Q: The target is a secretion system C-terminal sorting domain-containing protein from a Cryomorphaceae bacterium: MKADSLGCVVPRCQYVSLPEPEPKTSINLYPNPTHGSFYLQGLQGKTLSLRVYDASGQEVLYQESISEGEAIQLNEQPSGLYMLQLLERGEVLFRKKIVKH

The starting nanobody, numbered sequentially along its chain, is: QVQLVESGGGLVQPGGSLRLSCAASGFTFSNYNMAWFRQAPGKEREGVSWLFVYWELITYVDSVKDRFTISRHNANNTVYLQMNMLKPEDTAIYYCAAATEDRMGRNLDAYDYWGQGTQVTVSS

Modelled complex:
Amino acid sequence: MKADSLGCVVPRCQYVSLPEPEPKTSINLYPNPTHGSFYLQGLQGKTLSLRVYDASGQEVLYQESISEGEAIQLNEQPSGLYMLQLLERGEVLFRKKIVKH
Amino acid sequence: QVQLVESGGGLVQPGGSLRLSCAASGFTFSNYNMAWFRQAPGKEREGVSWLFVYWELITYVDSVKDRFTISRHNANNTVYLQMNMLKPEDTAIYYCAAATEDRMGRNLDAYDYWGQGTQVTVSS
Repeated sequence: MKADSLGCVVPRCQYVSLPEPEPKTSINLYPNPTHGSFYLQGLQGKTLSLRVYDASGQEVLYQESISEGEAIQLNEQPSGLYMLQLLERGEVLFRKKIVKH
Repeated sequence: QVQLVESGGGLVQPGGSLRLSCAASGFTFSNYNMAWFRQAPGKEREGVSWLFVYWELITYVDSVKDRFTISRHNANNTVYLQMNMLKPEDTAIYYCAAATEDRMGRNLDAYDYWGQGTQVTVSS
């Protein structure tokens, strides 16, 4: 059963992880919630770009190349929910919802 | 081949309601962001409502908030726009648009597929 918080009737608008042990993404984002700064761990030497969107779907941060352990700043953004994507050559490799206080 | 076909437009009095439909074919509908745009005579096409599938996010332009509702019915591959409390300012050609779920954005350039549009006219 897919959860539906978007007004979708059926089927749901979400993806479901496999039930068996499977490779997990090694990328972690912390802290979440954040007070403004957050970090990415486990980039494994990949050249990745970062995009962050606010709850209305507008892009609020773009960074073409991110470094392991780099502090990423949302300090100037209002408290709320944000959506992060990491991309390699335009392909989305990692997505995460961020709660900012 | 992706196709989007809008229907449900028409002439309605101020304060009335219409429901627009957008039937989609040629893709796995549940993996696409869907949006409604509109274009009034002499104006630029503007976004009206957005459904971002992966993020489970629905948003609206401020001028239609609380009057319009976007919804999606995956079983029949159709997106709807319920339009209530219609005003003359809502008169426009309404377009359905789609992009893969990885595409974020509210602007025209974030959407790859477009229907031909359906006319909505709000007049006495």

A: All structures, and all verdicts on whether binding rises, falls or holds, are computed rather than measured.

Q: Where does swapping the binder's Leu57 to Gln leave it relative to the starting design?

A: Behind, in predicted binding. Leu57, in CDR2, rests against the target's Ala55 and Met83, a greasy patch that probably suits a polar amide less well. The candidate has no reliable pose.

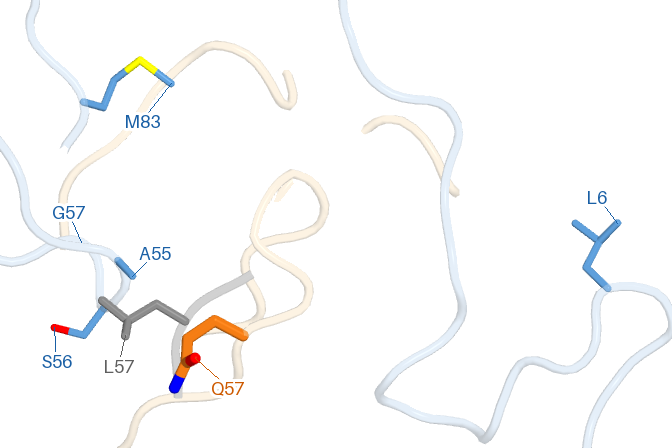
Leu57 to Gln, with the old side chain gray, the new one orange, and target residues including Ala55 and Met83 blue. Dashes in these pictures mark polar contacts in a single prediction; the text follows the consensus of the predictions, so the two can differ.

Q: Would Phe52 to Gln, Tyr54 to Ile and Leu57 to Val be worth keeping together?

A: No, predicted binding declines sharply. Phe52 grazes the target's Ser56 and Gly57, while Tyr54 lies against its Arg95. Removing both rings and shortening Leu57 may leave CDR2 too little contact surface, though the new contacts are uncertain.

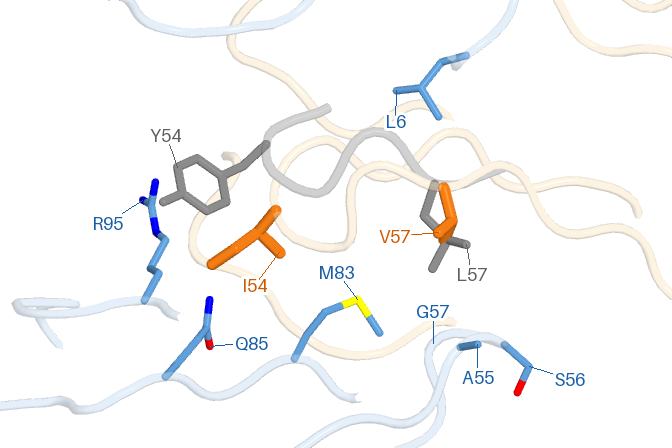
Leu57 to Val and Tyr54 to Ile, overlaid on the earlier pose near target Ala55, Met83 and Arg95.

Q: Is Leu51 to Met with Ile58 to Leu and Thr59 to Ser a gain or a loss?

A: A large predicted loss, with no trustworthy pose. Of these CDR2 residues, only Thr59 steadily touches the target, at Ser56. Its methyl group may matter, or the other swaps may disturb the loop.

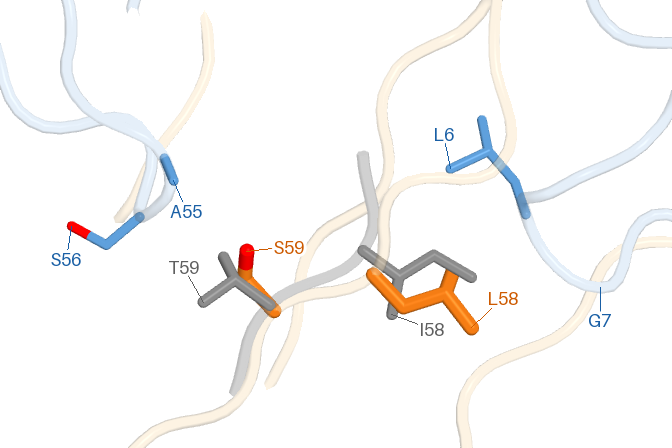
Ile58 to Leu and Thr59 to Ser, overlaid on the earlier pose near target Ala55 and Ser56.

Q: Does Tyr54 to Phe give the target a stronger partner?

A: No, a far weaker one is predicted. Only the hydroxyl is removed from the ring lying against the target's Arg95. That suggests a polar role, but the tyrosine shows no hydrogen bond to the target, and the candidate cannot be placed confidently.

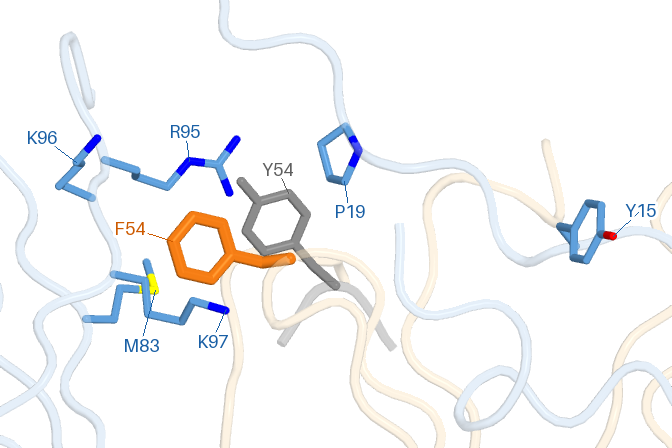
Tyr54 to Phe, with target Pro19, Arg95 and Lys96.

Q: Is binding impaired by Tyr54 to Trp, Glu56 to Ser and Arg106 to Leu?

A: Yes, severely, in the prediction. Glu56 has no steady contact, but Arg106, in CDR3, hydrogen-bonds to the target's Ser56, which a leucine side chain cannot do. Tryptophan may also fit poorly against the target's Arg95. The pose is unsettled and the blame cannot be divided.

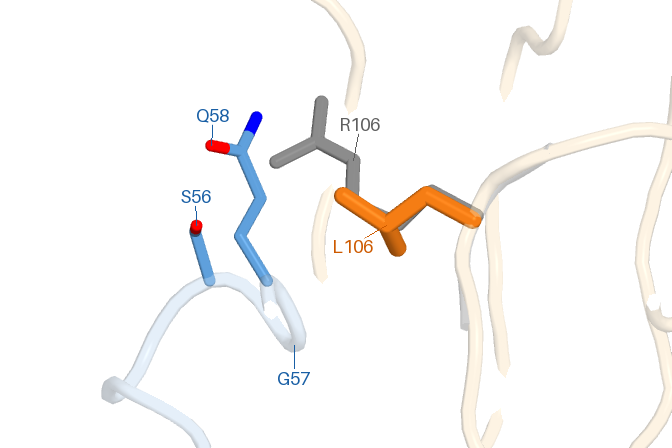
Arg106 to Leu, overlaid on the earlier pose near target Ser56, Gly57 and Gln58.

Q: Where does Asp102 to Ser stand against the incumbent, still the starting design?

A: Ahead in predicted binding, so it becomes the incumbent. This CDR3 position keeps touching the target's Val92 but loses a salt bridge to its Arg95 and a backbone hydrogen bond to its Gln85. The pose shifts, bringing the binder's Trp55 against Gln85. A small neutral residue may allow a fit worth more than the salt bridge.

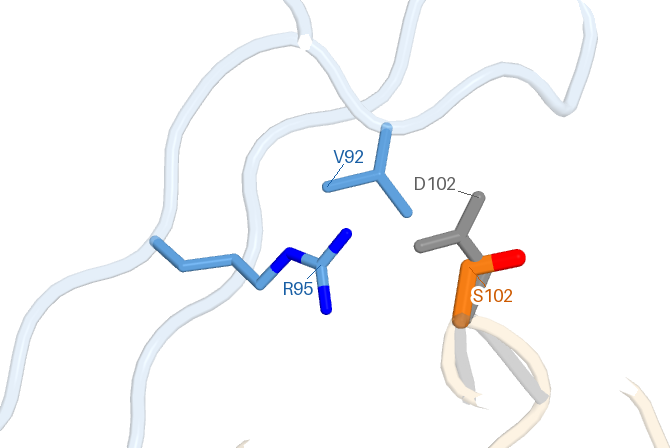
Asp102 to Ser near target Val92 and Arg95, with the old binder overlaid on the new pose.

Q: Would Tyr54 to Leu, Glu56 to Pro and Leu57 to Phe be worth adopting?

A: No, computed binding falls steeply, and no dependable pose emerges. The ring against the target's Arg95 disappears, proline restricts the CDR2 backbone, and phenylalanine may crowd the target's Ala55 and Met83. Any could be responsible.

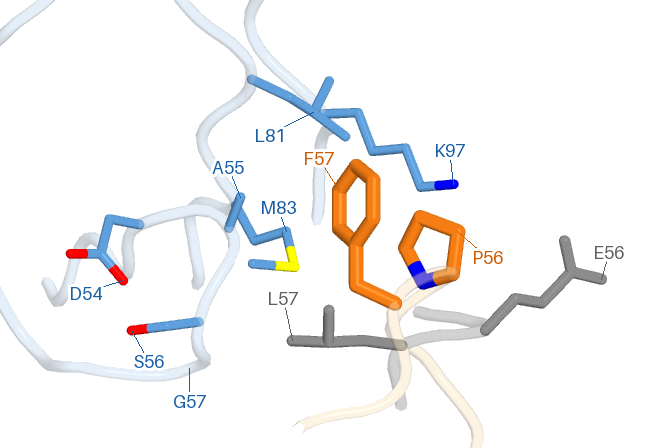
Leu57 to Phe and Glu56 to Pro, overlaid on the earlier pose near target Ala55, Met83 and Lys97.

Q: Is Ala99 to Val with Leu108 to Pro a gain or a loss?

A: A predicted gain, and both carry forward. Neither CDR3 position steadily touches the target before or after, but the pose shifts and the binder's Arg106 reaches the target's Gln58. Branched valine or rigid proline may help shape the loop.

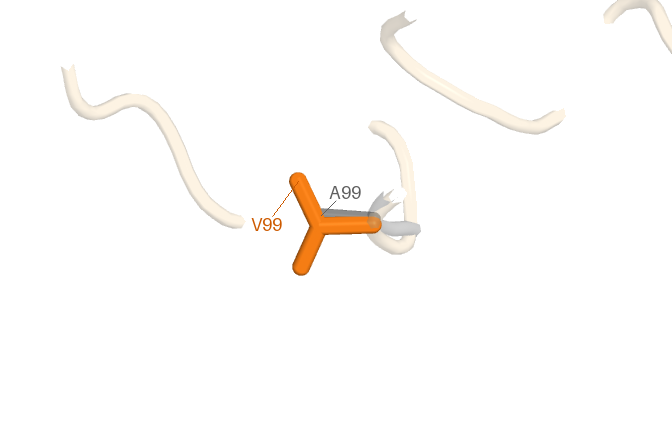
Ala99 to Val, with the old binder overlaid on the new pose and no target residue close enough to draw.

Q: Does Glu56 to His with Met104 to Tyr make a stronger partner?

A: No, a much weaker one is expected, with no clear pose. Glu56 only brushes the target's Arg12, whereas Met104, in CDR3, sits against its Tyr53. A rigid ring may not fit where flexible methionine does, although neither swap is isolated.

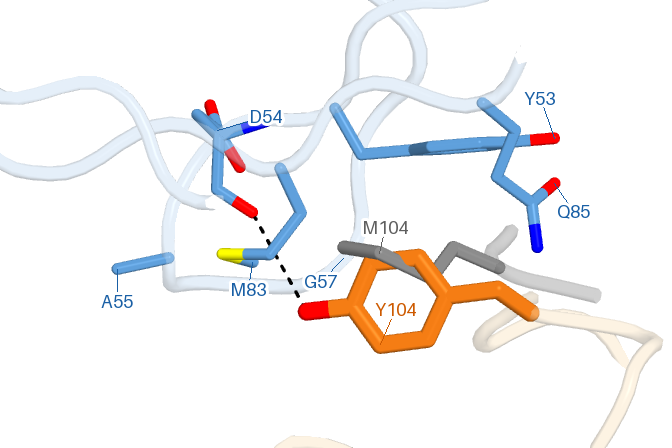
Met104 to Tyr, with target Tyr53, Gly57 and Met83.

Q: Is binding impaired by Leu57 to Gly, Glu101 to Asp and Ser102 to Asn?

A: Yes, modelled binding suffers greatly. Glycine removes the side chain covering the target's Ala55 and Met83, a plausible cause. In the incumbent, Glu101 pairs with the target's Arg95, while Ser102 touches its Val92 and has regained the backbone bond to its Gln85. What their replacements do is unclear without a reliable pose.

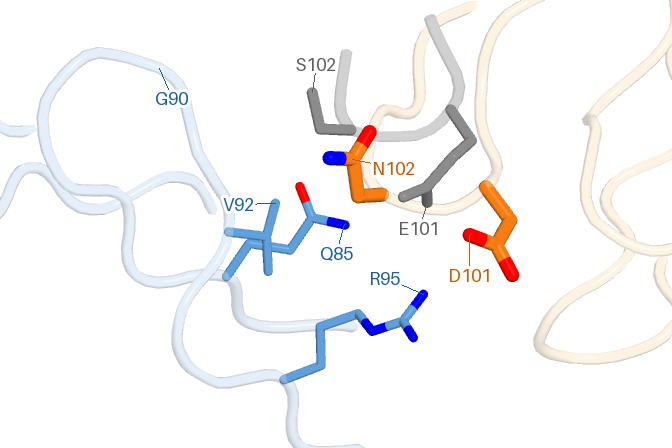
Ser102 to Asn and Glu101 to Asp, with target Gln85, Val92 and Arg95.

Q: Where does a candidate with Glu101 to Asp, Asn107 to Asp and Tyr111 to Phe stand?

A: Behind the incumbent, as computed. Asp101 keeps the salt bridge to the target's Arg95 and adds a backbone hydrogen bond, while binder positions 107 and 111 remain without steady contacts. As the pose shifts, Arg106 gains a hydrogen bond to the target's Ser56, but Trp55 loses one to its Gln85. The shorter acid may pull the binder out of position.

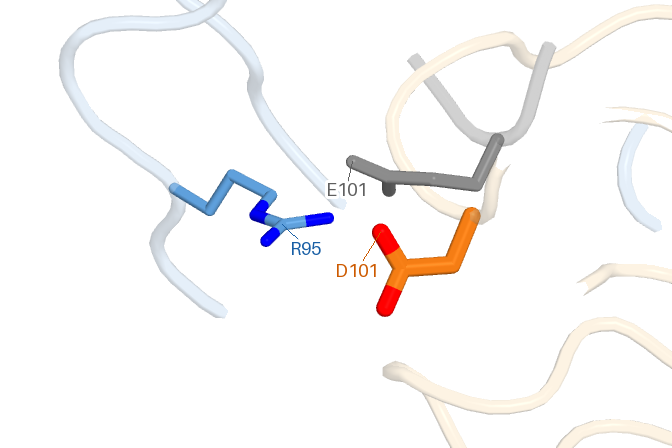
Glu101 to Asp, with target Arg95.

Q: Would Arg106 to Ser be worth keeping?

A: No, predicted binding declines. Arginine hydrogen-bonds to the backbone of the target's Ser56 and lies along its Gly57 and Gln58; serine only bonds to Gln58. The binder's Trp55 also trades its bond to the target's Gln85 for a backbone bond to its Lys97. Serine probably covers too little of the target's loop.

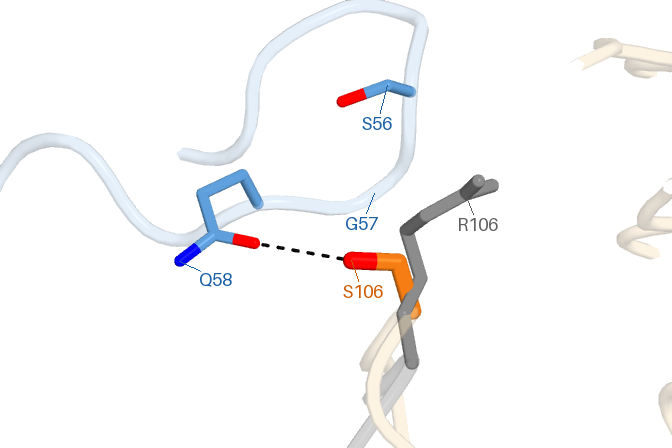
Arg106 to Ser, with target Ser56, Gly57 and Gln58.

Q: Are Glu56 to His, Ser102 to Thr and Arg106 to Leu together a gain or a loss?

A: Seemingly neither: predicted binding is about level, and the incumbent stays. His56 has no steady contact, and Thr102 keeps serine's contacts. Leu106 loses the hydrogen bond but still covers the target's Gly57 and Gln58, suggesting that coverage matters more than charge. It also hints that the earlier losses involving His56 or Leu106 owe more to their companion swaps.

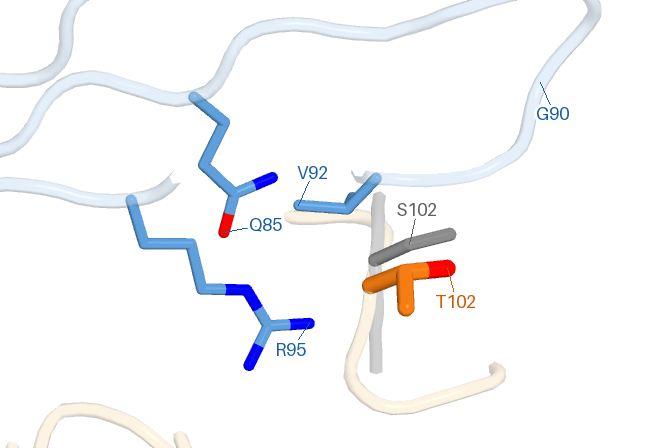
Ser102 to Thr, with target Gln85, Val92 and Arg95.

Q: Do Val53 to Pro, Tyr54 to Phe and Glu101 to Arg make a stronger partner?

A: No, a far weaker one by prediction, with no credible pose. Arginine replaces the salt bridge to the target's Arg95 with a like charge, and Phe54 is already unfavorable alone. Val53 has no steady contact, though proline could distort CDR2.

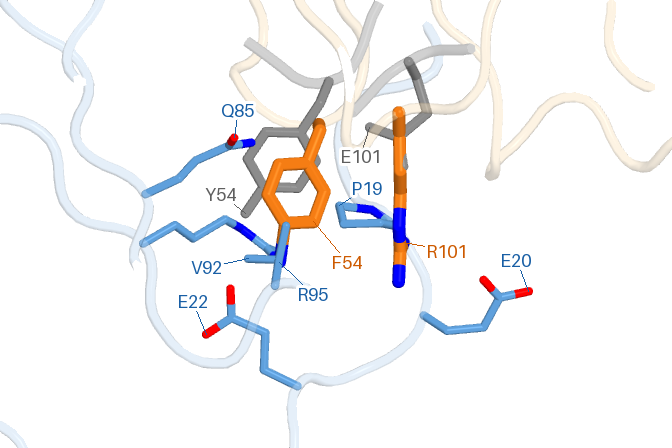
Tyr54 to Phe and Glu101 to Arg, with target Pro19, Val92 and Arg95.

Q: Is binding impaired by Thr100 to Asp, Asn107 to Asp and Ala110 to Val?

A: Not at all; it is predicted to improve, and all three join the incumbent. None of these CDR3 positions steadily contacts the target before or after. The pose shifts and the binder's Met104 gains contact with the target's Gly57, so the benefit is probably indirect.

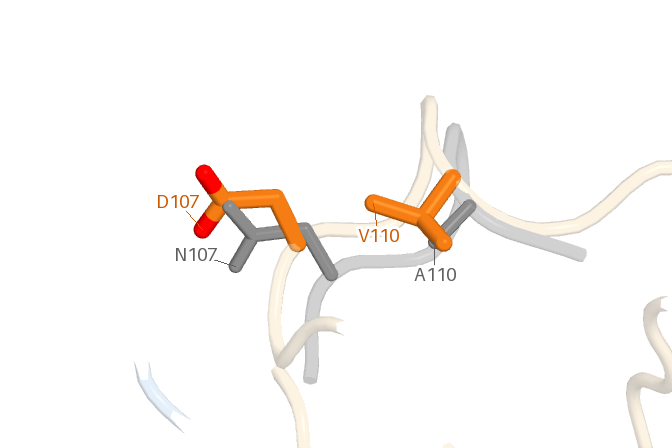
Asn107 to Asp and Ala110 to Val, with no target residue close enough to draw.

Q: Where does Tyr54 to Glu with Gly105 to Ala stand?

A: Far behind in computed binding, with an uncertain pose. An acid might seem suited to the target's Arg95, but it lacks tyrosine's flat face. The binder's Gly105 skims the target's Gly57, so an added methyl could also crowd that spot or strain CDR3.

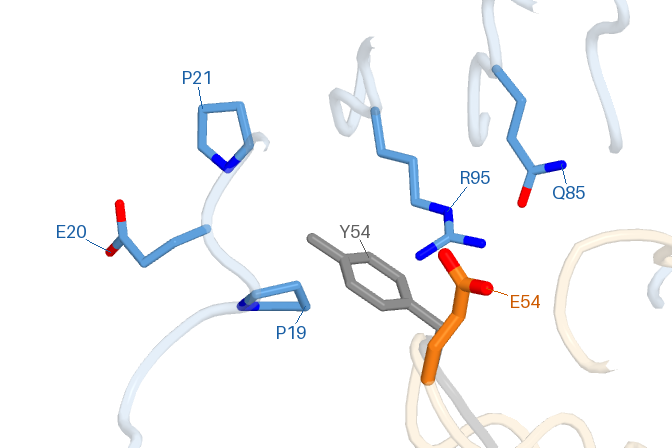
Tyr54 to Glu, overlaid on the earlier pose near target Pro19, Glu20 and Arg95.

Q: Which design comes out best?

A: The one with Ala99 to Val, Thr100 to Asp, Asp102 to Ser, Asn107 to Asp, Leu108 to Pro and Ala110 to Val. It is predicted to bind far better than the start, with moderate confidence in its interface: QVQLVESGGGLVQPGGSLRLSCAASGFTFSNYNMAWFRQAPGKEREGVSWLFVYWELITYVDSVKDRFTISRHNANNTVYLQMNMLKPEDTAIYYCAAVDESRMGRDPDVYDYWGQGTQVTVSS

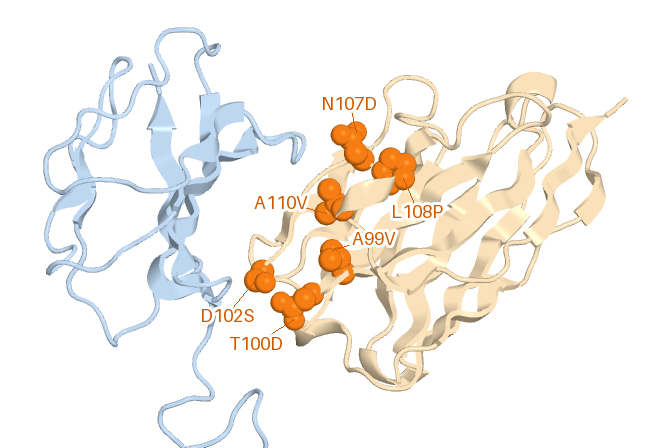
The final complex, with the target pale blue, the binder pale orange and the changed side chains as orange spheres.

Q: What does this target want from a binder?

A: In CDR2, the predictions favor Tyr54 against the target's Arg95 and hydrophobic Leu57 on its Ala55 and Met83. Trp55, never swapped, spans the target's strands at Met83 to Gln85 and Arg95 to Lys97, while Phe52 and Thr59 meet its loop at Gly57 and Ser56.

In CDR3, they favor Glu101 pairing with the target's Arg95, a small neutral residue at 102, flexible Met104 on its Tyr53, and a side chain at 106 long enough to cover its Gly57 and Gln58. Noncontacting CDR3 positions offer room for improvement. The predictions disfavor replacing the binder's Tyr54 or Leu57, shrinking Arg106 to serine and, less certainly, placing a positive charge at 101 or a ring at 104.